# Variants of a minibinder against phosphoenolpyruvate--glycerone phosphotransferase

The target is phosphoenolpyruvate--glycerone phosphotransferase from Bacillota.

Target sequence: MIGIVIVSHSEKVSKGAVELCYEMADEDLKIVSAGGTEDGRIGTDAFLIKEGIEKVYTGDEVVIIADIGSSIMNAEMAIDMLDEEMKGKVLILDTPIVEGSIAVAVQASISNNIEDIIKAAEDAKQMKKVNN

Starting binder sequence: MSPKQRRAVLRLMALAVLVGQRIDRLKVAIANTGDGEERAALEKKLADSQVEYLRFLESLAEAMGMPNAAEAEKFLKAVYN

Predicted starting complex, target first:
């Protein structure tokens, strides 16, 4: 089963995204929040992200969804700290943190094919929310 | 309906909406692309997406006890429009 790590500068944002995912996701799907710093401040922490990756790893891929720039940098650092087996199975998805997390979680509930997950992230990135 | 069944229905609805919007984007892209390899690749993606969309609608119809994909599509559009 593909694991999901949601990273935000705000722990409340990433926890809220996890909560929204579980409204539709399979209950056995592993989705974790790795947002904020260990002391509860706004920011990101590569060690928390690494712990999140290890927590959701099942042997299948792990996907990371993040909010903004420095969250990506910390996710990359977290990946670099993993053993070689895990490192080769972790992807950062370029998708909006809320819409992308929901789409990815929904797709991962019915598919273990990483290409399906990547496609769902792209669909969410392209989703139109406002009518013209 | 059980909580597990409800989540399964919601997943199928969400997936159908995403693929439906992808189909709409592909139709626009094809309309703006001249004949050639790029257009042929888009047309293949459209065809594959239309199959995927139908499969989600069929699964949705089954999960909801509806007669067919057409009834599931009517329901989906009523909820999301």
């Amino acid at each position: 089963m593909i694991g999901i790590v949601i990273v935000s500068h705000s722990e409340k944002v990433s926890k809220g995204a996890v909560e929204l995912c579980y409204e539709m996701a399979d209950e056995d799907l592993k989705i974790v929040s790795a947002g904020g710093t260990e002391d509860g401040r706004i920011g990101t922490d590569a060690f928390l992200i690494k712990e999140g990756i290890e927590k959701v790893y099942t042997g299948d891929e792990v996907v990371i969804i993040a909010d903004i720039g420095s969250s990506i940098m910390n996710a990359e650092m977290a990946i670099d700290m993993l053993d070689e087996e895990m490192k080769g199975k972790v992807l950062i998805l370029d998708t909006p943190i809320v819409e992308g997390s929901i789409a990815v979680a929904v797709q991962a509930s019915i598919s273990n094919n990483i290409e399906d997950i990547i496609k769902a992230a792209e669909d969410a990135k392209q989703m139109k929310k406002v009518n013209n | 309906m059980s909580p597990k069944q409800r989540r399964a229905v919601l997943r199928l609805m969400a997936l159908a909406v995403l693929v439906g919007q992808r189909i709409d984007r592909l139709k626009v892209a094809i309309a703006n692309t001249g004949d050639g390899e790029e257009r042929a690749a888009l047309e293949k993606k459209l065809a594959d997406s239309q199959v995927e969309y139908l499969r989600f609608l069929e699964s949705l119809a089954e999960a909801m006890g509806m007669p067919n994909a057409a009834e599931a599509e009517k329901f989906l559009k009523a909820v999301y429009n």

All structures here are computer models, and every effect on binding is predicted from them rather than measured.

## E to W at position 52

Engineered into the starting design, which is the first parent, the E to W mutation at position 52 is predicted to loosen binding greatly. In the parent, E52 on binder helix 2 only grazes target K119. With tryptophan, the binder cannot be placed reliably on the target. The bulky ring may not fit, or the negative charge near the lysine may matter, but so slight a contact does not settle the cause. E52 stays.

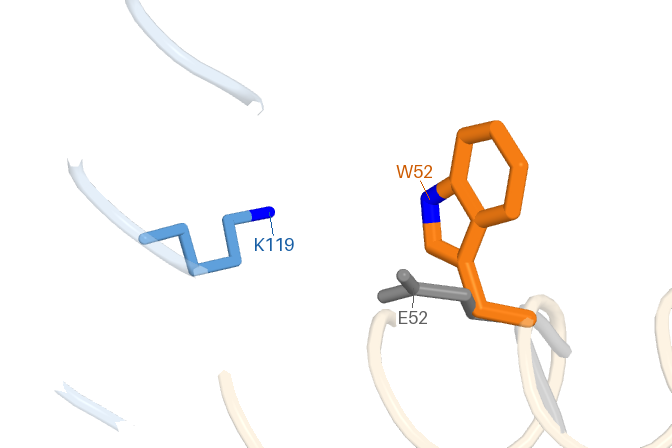
E to W at position 52, overlaid on the parent's pose, with the old side chain in gray, the new one in orange and target K119 in blue. Here and below, any dashes link polar atoms that lie close in one sampled model; a bond that most other predictions lack is treated as absent in the text.

## R to L at position 7

R to L at position 7 yields a binder expected to grip the target about as firmly as the parent. R7, on binder helix 1, lies against target E23 and M24 and forms a salt bridge with E27. Leucine keeps only the M24 contact. Elsewhere, binder R11 gains a hydrogen bond to the backbone of target A25, while binder L10 and R11 lose their packing against target M24, and binder L18 leaves target A103. The E27 salt bridge appears dispensable in this setting, but the variant offers no advantage and R7 remains.

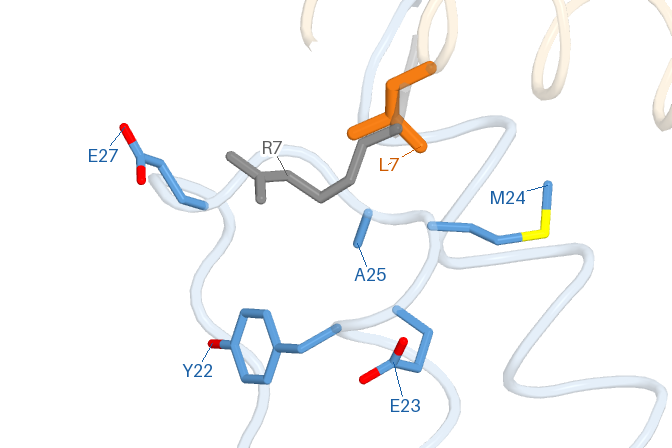
R to L at position 7, with target Y22, E23, M24, A25 and E27.

## L to S at position 15

Consider L to S at position 15, which hurts predicted binding. L15, on binder helix 1, nestles against V106, Q107 and I110 on a target helix. Serine keeps only a faint contact with V106, and binder F56 also comes away from target I110. A small polar side chain probably cannot cover this largely hydrophobic patch as leucine does. The parent keeps L15.

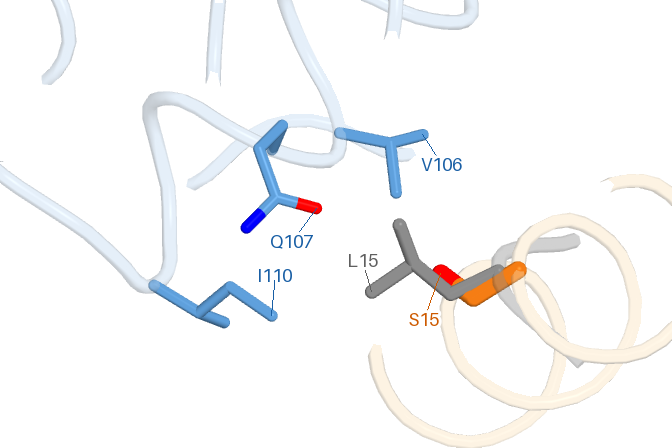
L to S at position 15, with target V106, Q107 and I110.

## R to Y at position 22

The variant with R to Y at position 22 is predicted to bind far less tightly than the parent. R22, on binder helix 1, rests against target K119 and D123 and forms a salt bridge with the aspartate. The tyrosine variant has no dependable bound arrangement to inspect. Although arginine puts a like charge beside K119, its pairing with D123 probably outweighs that cost, and a neutral ring cannot replace it. R22 is retained.

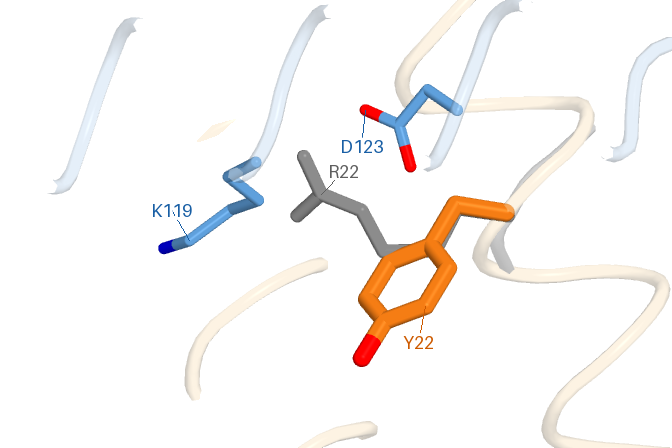
R to Y at position 22, overlaid on the parent's pose, with target K119 and D123.

## F to H at position 56

Once F is changed to H at position 56, the modelled interaction with the target is strengthened. F56, on binder helix 2, sits against target I110, whereas the smaller, more polar histidine only brushes it. The contacts do not explain why this is an improvement. The variant becomes the parent, carrying H56 forward.

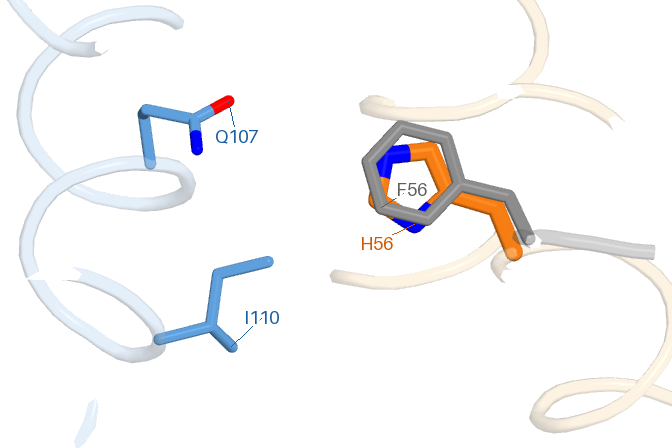
F to H at position 56, with target Q107 and I110.

## K to D at position 45

Swapping K to D at position 45 is expected to make the design a stronger binder. K45, on binder helix 2, has no lasting contact with the target, but aspartate forms a salt bridge with target K119. Binder L18 also gains contact with target M127, while binder R7 loses contact with target M24. The charge reversal likely helps by giving K119 an acidic partner in an area where binder R22 adds positive charge. D45 joins H56 in the parent.

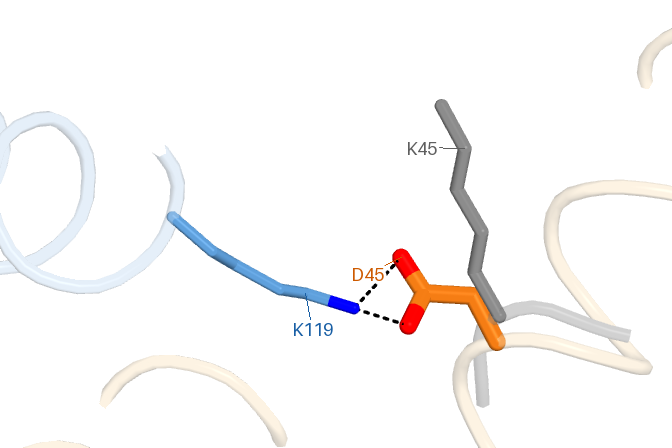
K to D at position 45, with target K119.

## A to L at position 14

Introduced into this parent, the A to L mutation at position 14 roughly preserves predicted binding. A14, on binder helix 1, contacts target V106, and leucine reaches target M24 as well. New packing appears between binder R7, R11 and Q21 and target M24, A25 and K128, respectively, but the parent's salt bridge from binder R6 to target E23 is lost. There seems to be room for a larger side chain, with gains and losses perhaps cancelling. A14 stays.

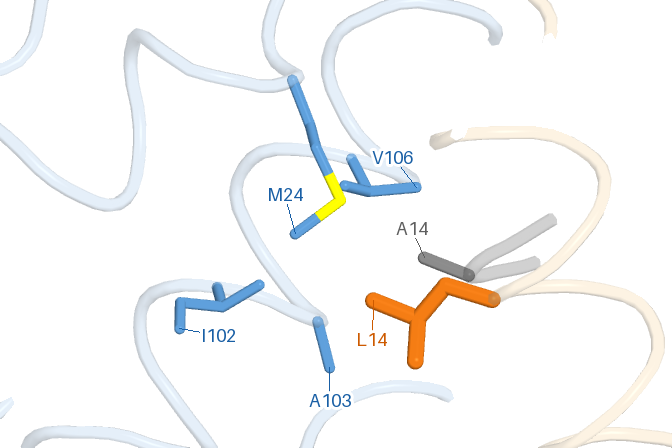
A to L at position 14, with target M24, I102, A103 and V106.

## R to D at position 25

R to D at position 25 yields a binder predicted to grip the target less firmly than the parent. R25, on binder helix 1, forms a salt bridge with target D123 and leans on Q126. Aspartate loses the bridge and hardly reaches Q126. Binder Q21 picks up a hydrogen bond to the backbone of target D123 and a contact with M127, apparently without making up the loss. The likely problem is that an attraction to D123 gives way to a like charge. R25 is kept.

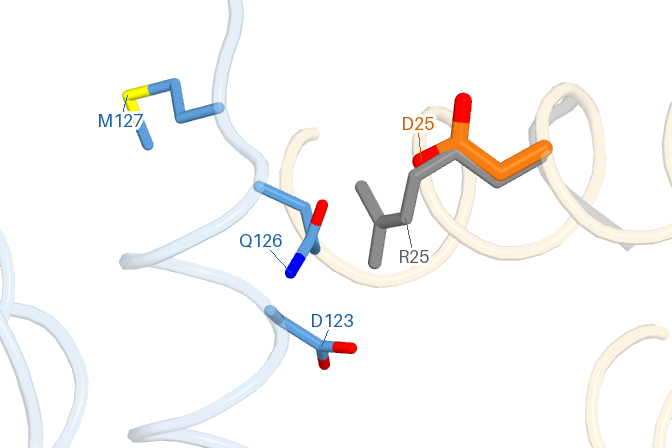
R to D at position 25, with target D123, Q126 and M127.

## V to I at position 9

Take V to I at position 9, which leaves computed binding essentially unchanged. Neither side chain makes a persistent contact with the target from this spot on binder helix 1. A conservative change away from the interface plausibly has little to act on, and the parent keeps V9.

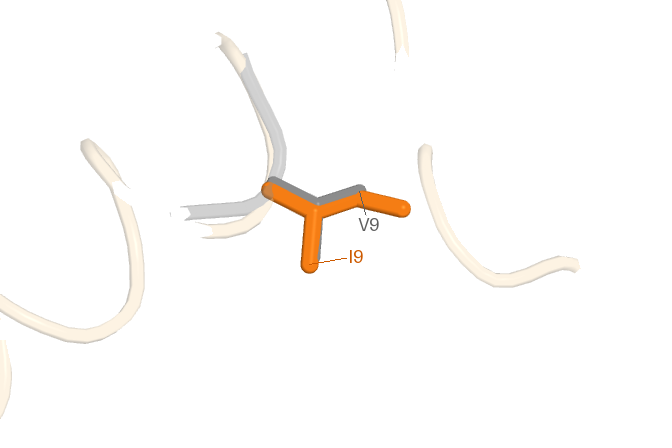
V to I at position 9, with no target residue near enough to be drawn.

## R to H at position 11

The complex formed by the variant with R to H at position 11 is predicted to be much weaker than the parent's. R11, on binder helix 1, hydrogen-bonds to the backbone of target M24 and A25 and lies along M24, V106 and S109. With histidine, the models give no trustworthy placement of the binder. Arginine's length and hydrogen-bond donors probably let it engage both stretches of the target at once, which a short ring is unlikely to manage. R11 remains.

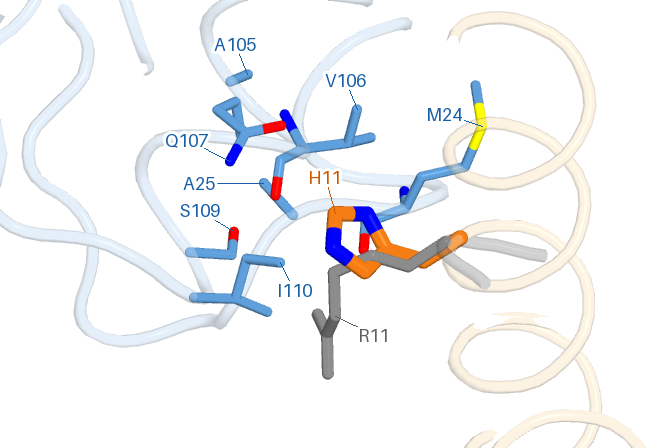
R to H at position 11, overlaid on the parent's pose, with target residues including M24, A25, V106 and S109.

## L to E at position 18

Once L is changed to E at position 18, the predicted interaction is severely undermined. L18, on binder helix 1, fits against target A103, D123 and M127. The glutamate variant has no convincing docked position, so the reason must be inferred from the parent. A carboxylate would be partly buried among nonpolar side chains and close to the negative charge of D123, both of which are usually costly. L18 stays.

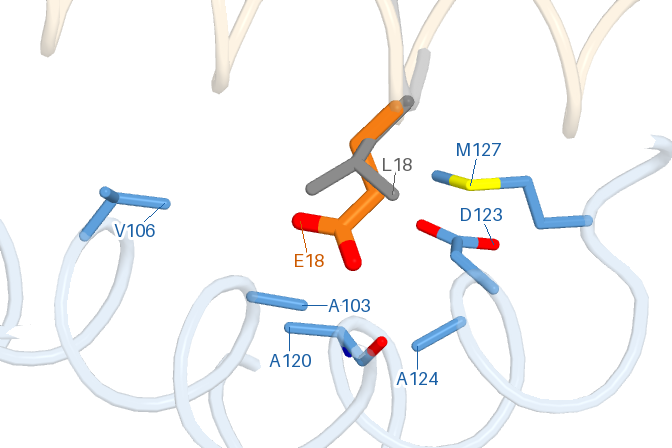
L to E at position 18, overlaid on the parent's pose, with target residues including A103, D123 and M127.

## R to P at position 6

Swapping R to P at position 6 is expected to leave the design a weaker binder. R6, early in binder helix 1, forms a salt bridge with target E23, while proline makes no sustained contact. Neighboring binder R7 trades its packing against target E23 for contact with M24 and a hydrogen bond to the Y22 backbone, and binder L18 loses target M127. Both the missing bridge and proline's tendency to distort a helix could contribute, and this variant does not separate them. R6 is retained.

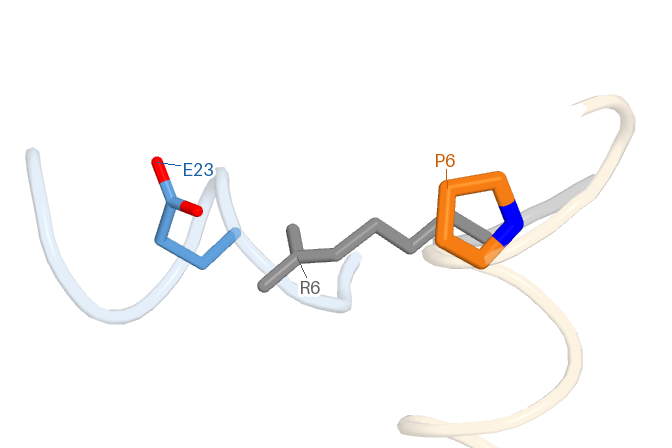
R to P at position 6, with target E23.

## L to Y at position 12

Built into the parent, the L to Y mutation at position 12 tightens predicted binding. L12, on binder helix 1, does not consistently reach the target, but tyrosine settles against target I110. Binder R7 also regains contact with target M24. The longer aromatic side chain probably extends coverage of the hydrophobic patch that binder L15 occupies. Y12 is carried forward with D45 and H56.

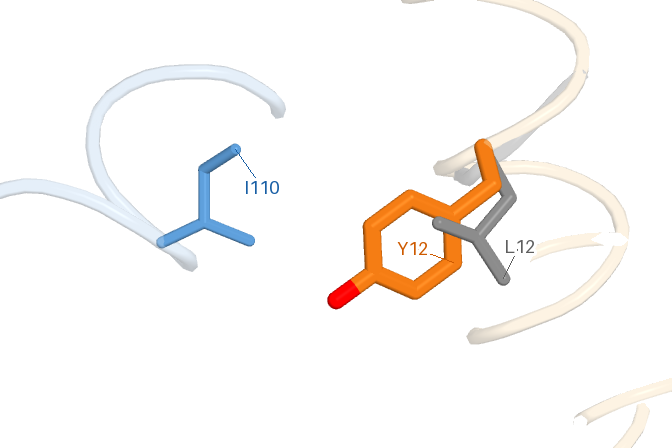
L to Y at position 12, with target I110.

## L to M at position 18

L to M at position 18 yields a binder modelled to hold the target about as firmly as the new parent. Methionine keeps leucine's contacts with target A103 and D123 and exchanges M127 for A120. Together with the glutamate variant, this suggests that the site needs a hydrophobic side chain but allows some freedom in shape. The parent keeps L18.

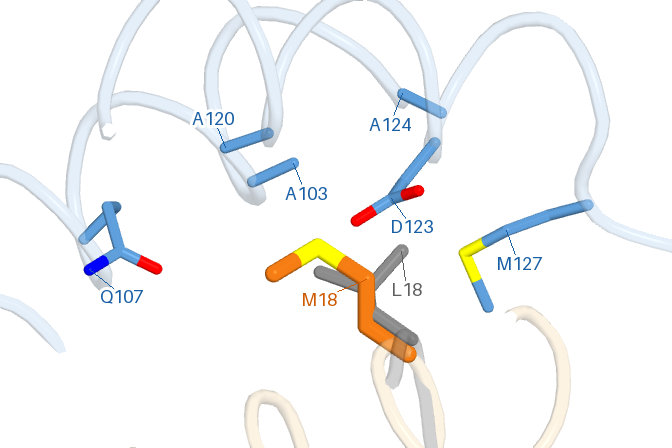
L to M at position 18, with target residues including A103, A120, D123 and M127.

## A to G at position 14

Now consider A to G at position 14, which reduces predicted binding. Alanine's methyl group sits against target V106, while glycine loses that contact and only skims target M24. The missing packing may be responsible, as may glycine's poor support of a helix. A14 remains.

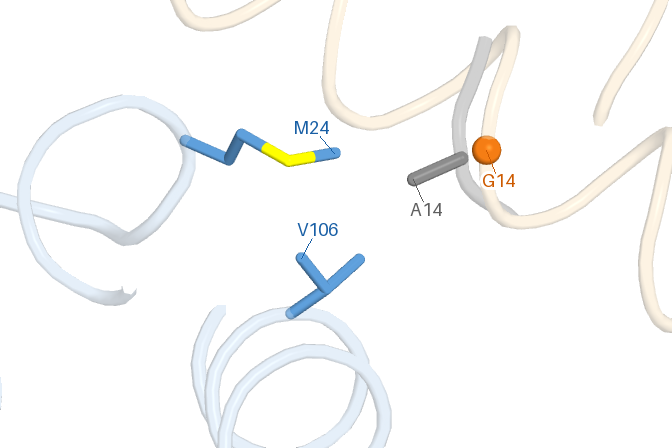
A to G at position 14, with target M24 and V106.

## A to T at position 14

The variant with A to T at position 14 is computed to bind about as tightly as the parent. Threonine meets target V106 just as alanine does. Alongside the leucine and glycine variants, this suggests that the position benefits from a side chain against V106 but gains little from extra bulk. A14 is kept.

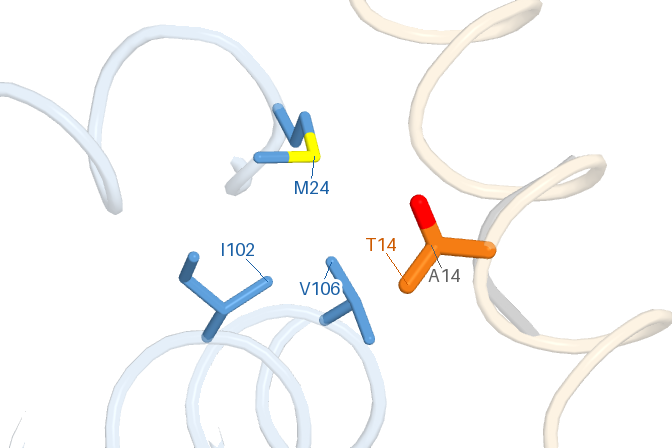
A to T at position 14, with target M24, I102 and V106.

## The design with Y12, D45 and H56

The best design overall combines L to Y at position 12, K to D at position 45 and F to H at position 56. Its predicted binding is far better than that of the starting design, and its interface is modelled with confidence.

Final binder sequence: MSPKQRRAVLRYMALAVLVGQRIDRLKVAIANTGDGEERAALEKDLADSQVEYLRHLESLAEAMGMPNAAEAEKFLKAVYN

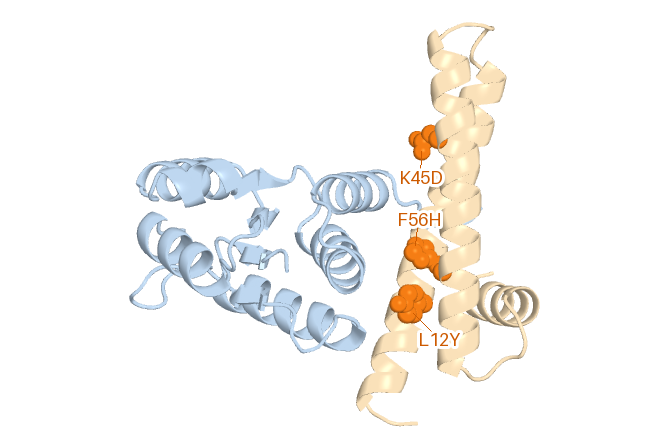
The whole final complex, with the target in pale blue, the binder in pale orange and the side chains that differ from the start as orange spheres.

## What this target wants from a binder

The predictions favor an interface carried by binder helix 1, with a hydrophobic center. Binder L15 covers target V106, Q107 and I110, and binder Y12 adds a ring against I110. Position 18 suits leucine or methionine beside target A103, and position 14 accepts alanine, threonine or leucine against target V106.

Around that center, the models favor long polar side chains and complementary charges. Binder R11 reaches the backbone of target M24 and A25, binder R22 and R25 pair with target D123, and binder R6 pairs with target E23. On binder helix 2, they favor D45 opposite target K119, glutamate over tryptophan at position 52 and, for unclear reasons, histidine over phenylalanine at position 56. Leucine at position 7 and isoleucine at position 9 are tolerated. Binder L10 and Q21 also contact the target, but their preferences are untested.

The largest predicted losses come from histidine at binder position 11, glutamate at 18, tyrosine at 22 and tryptophan at 52. The predictions also argue against proline at 6, glycine at 14, serine at 15 and aspartate at 25.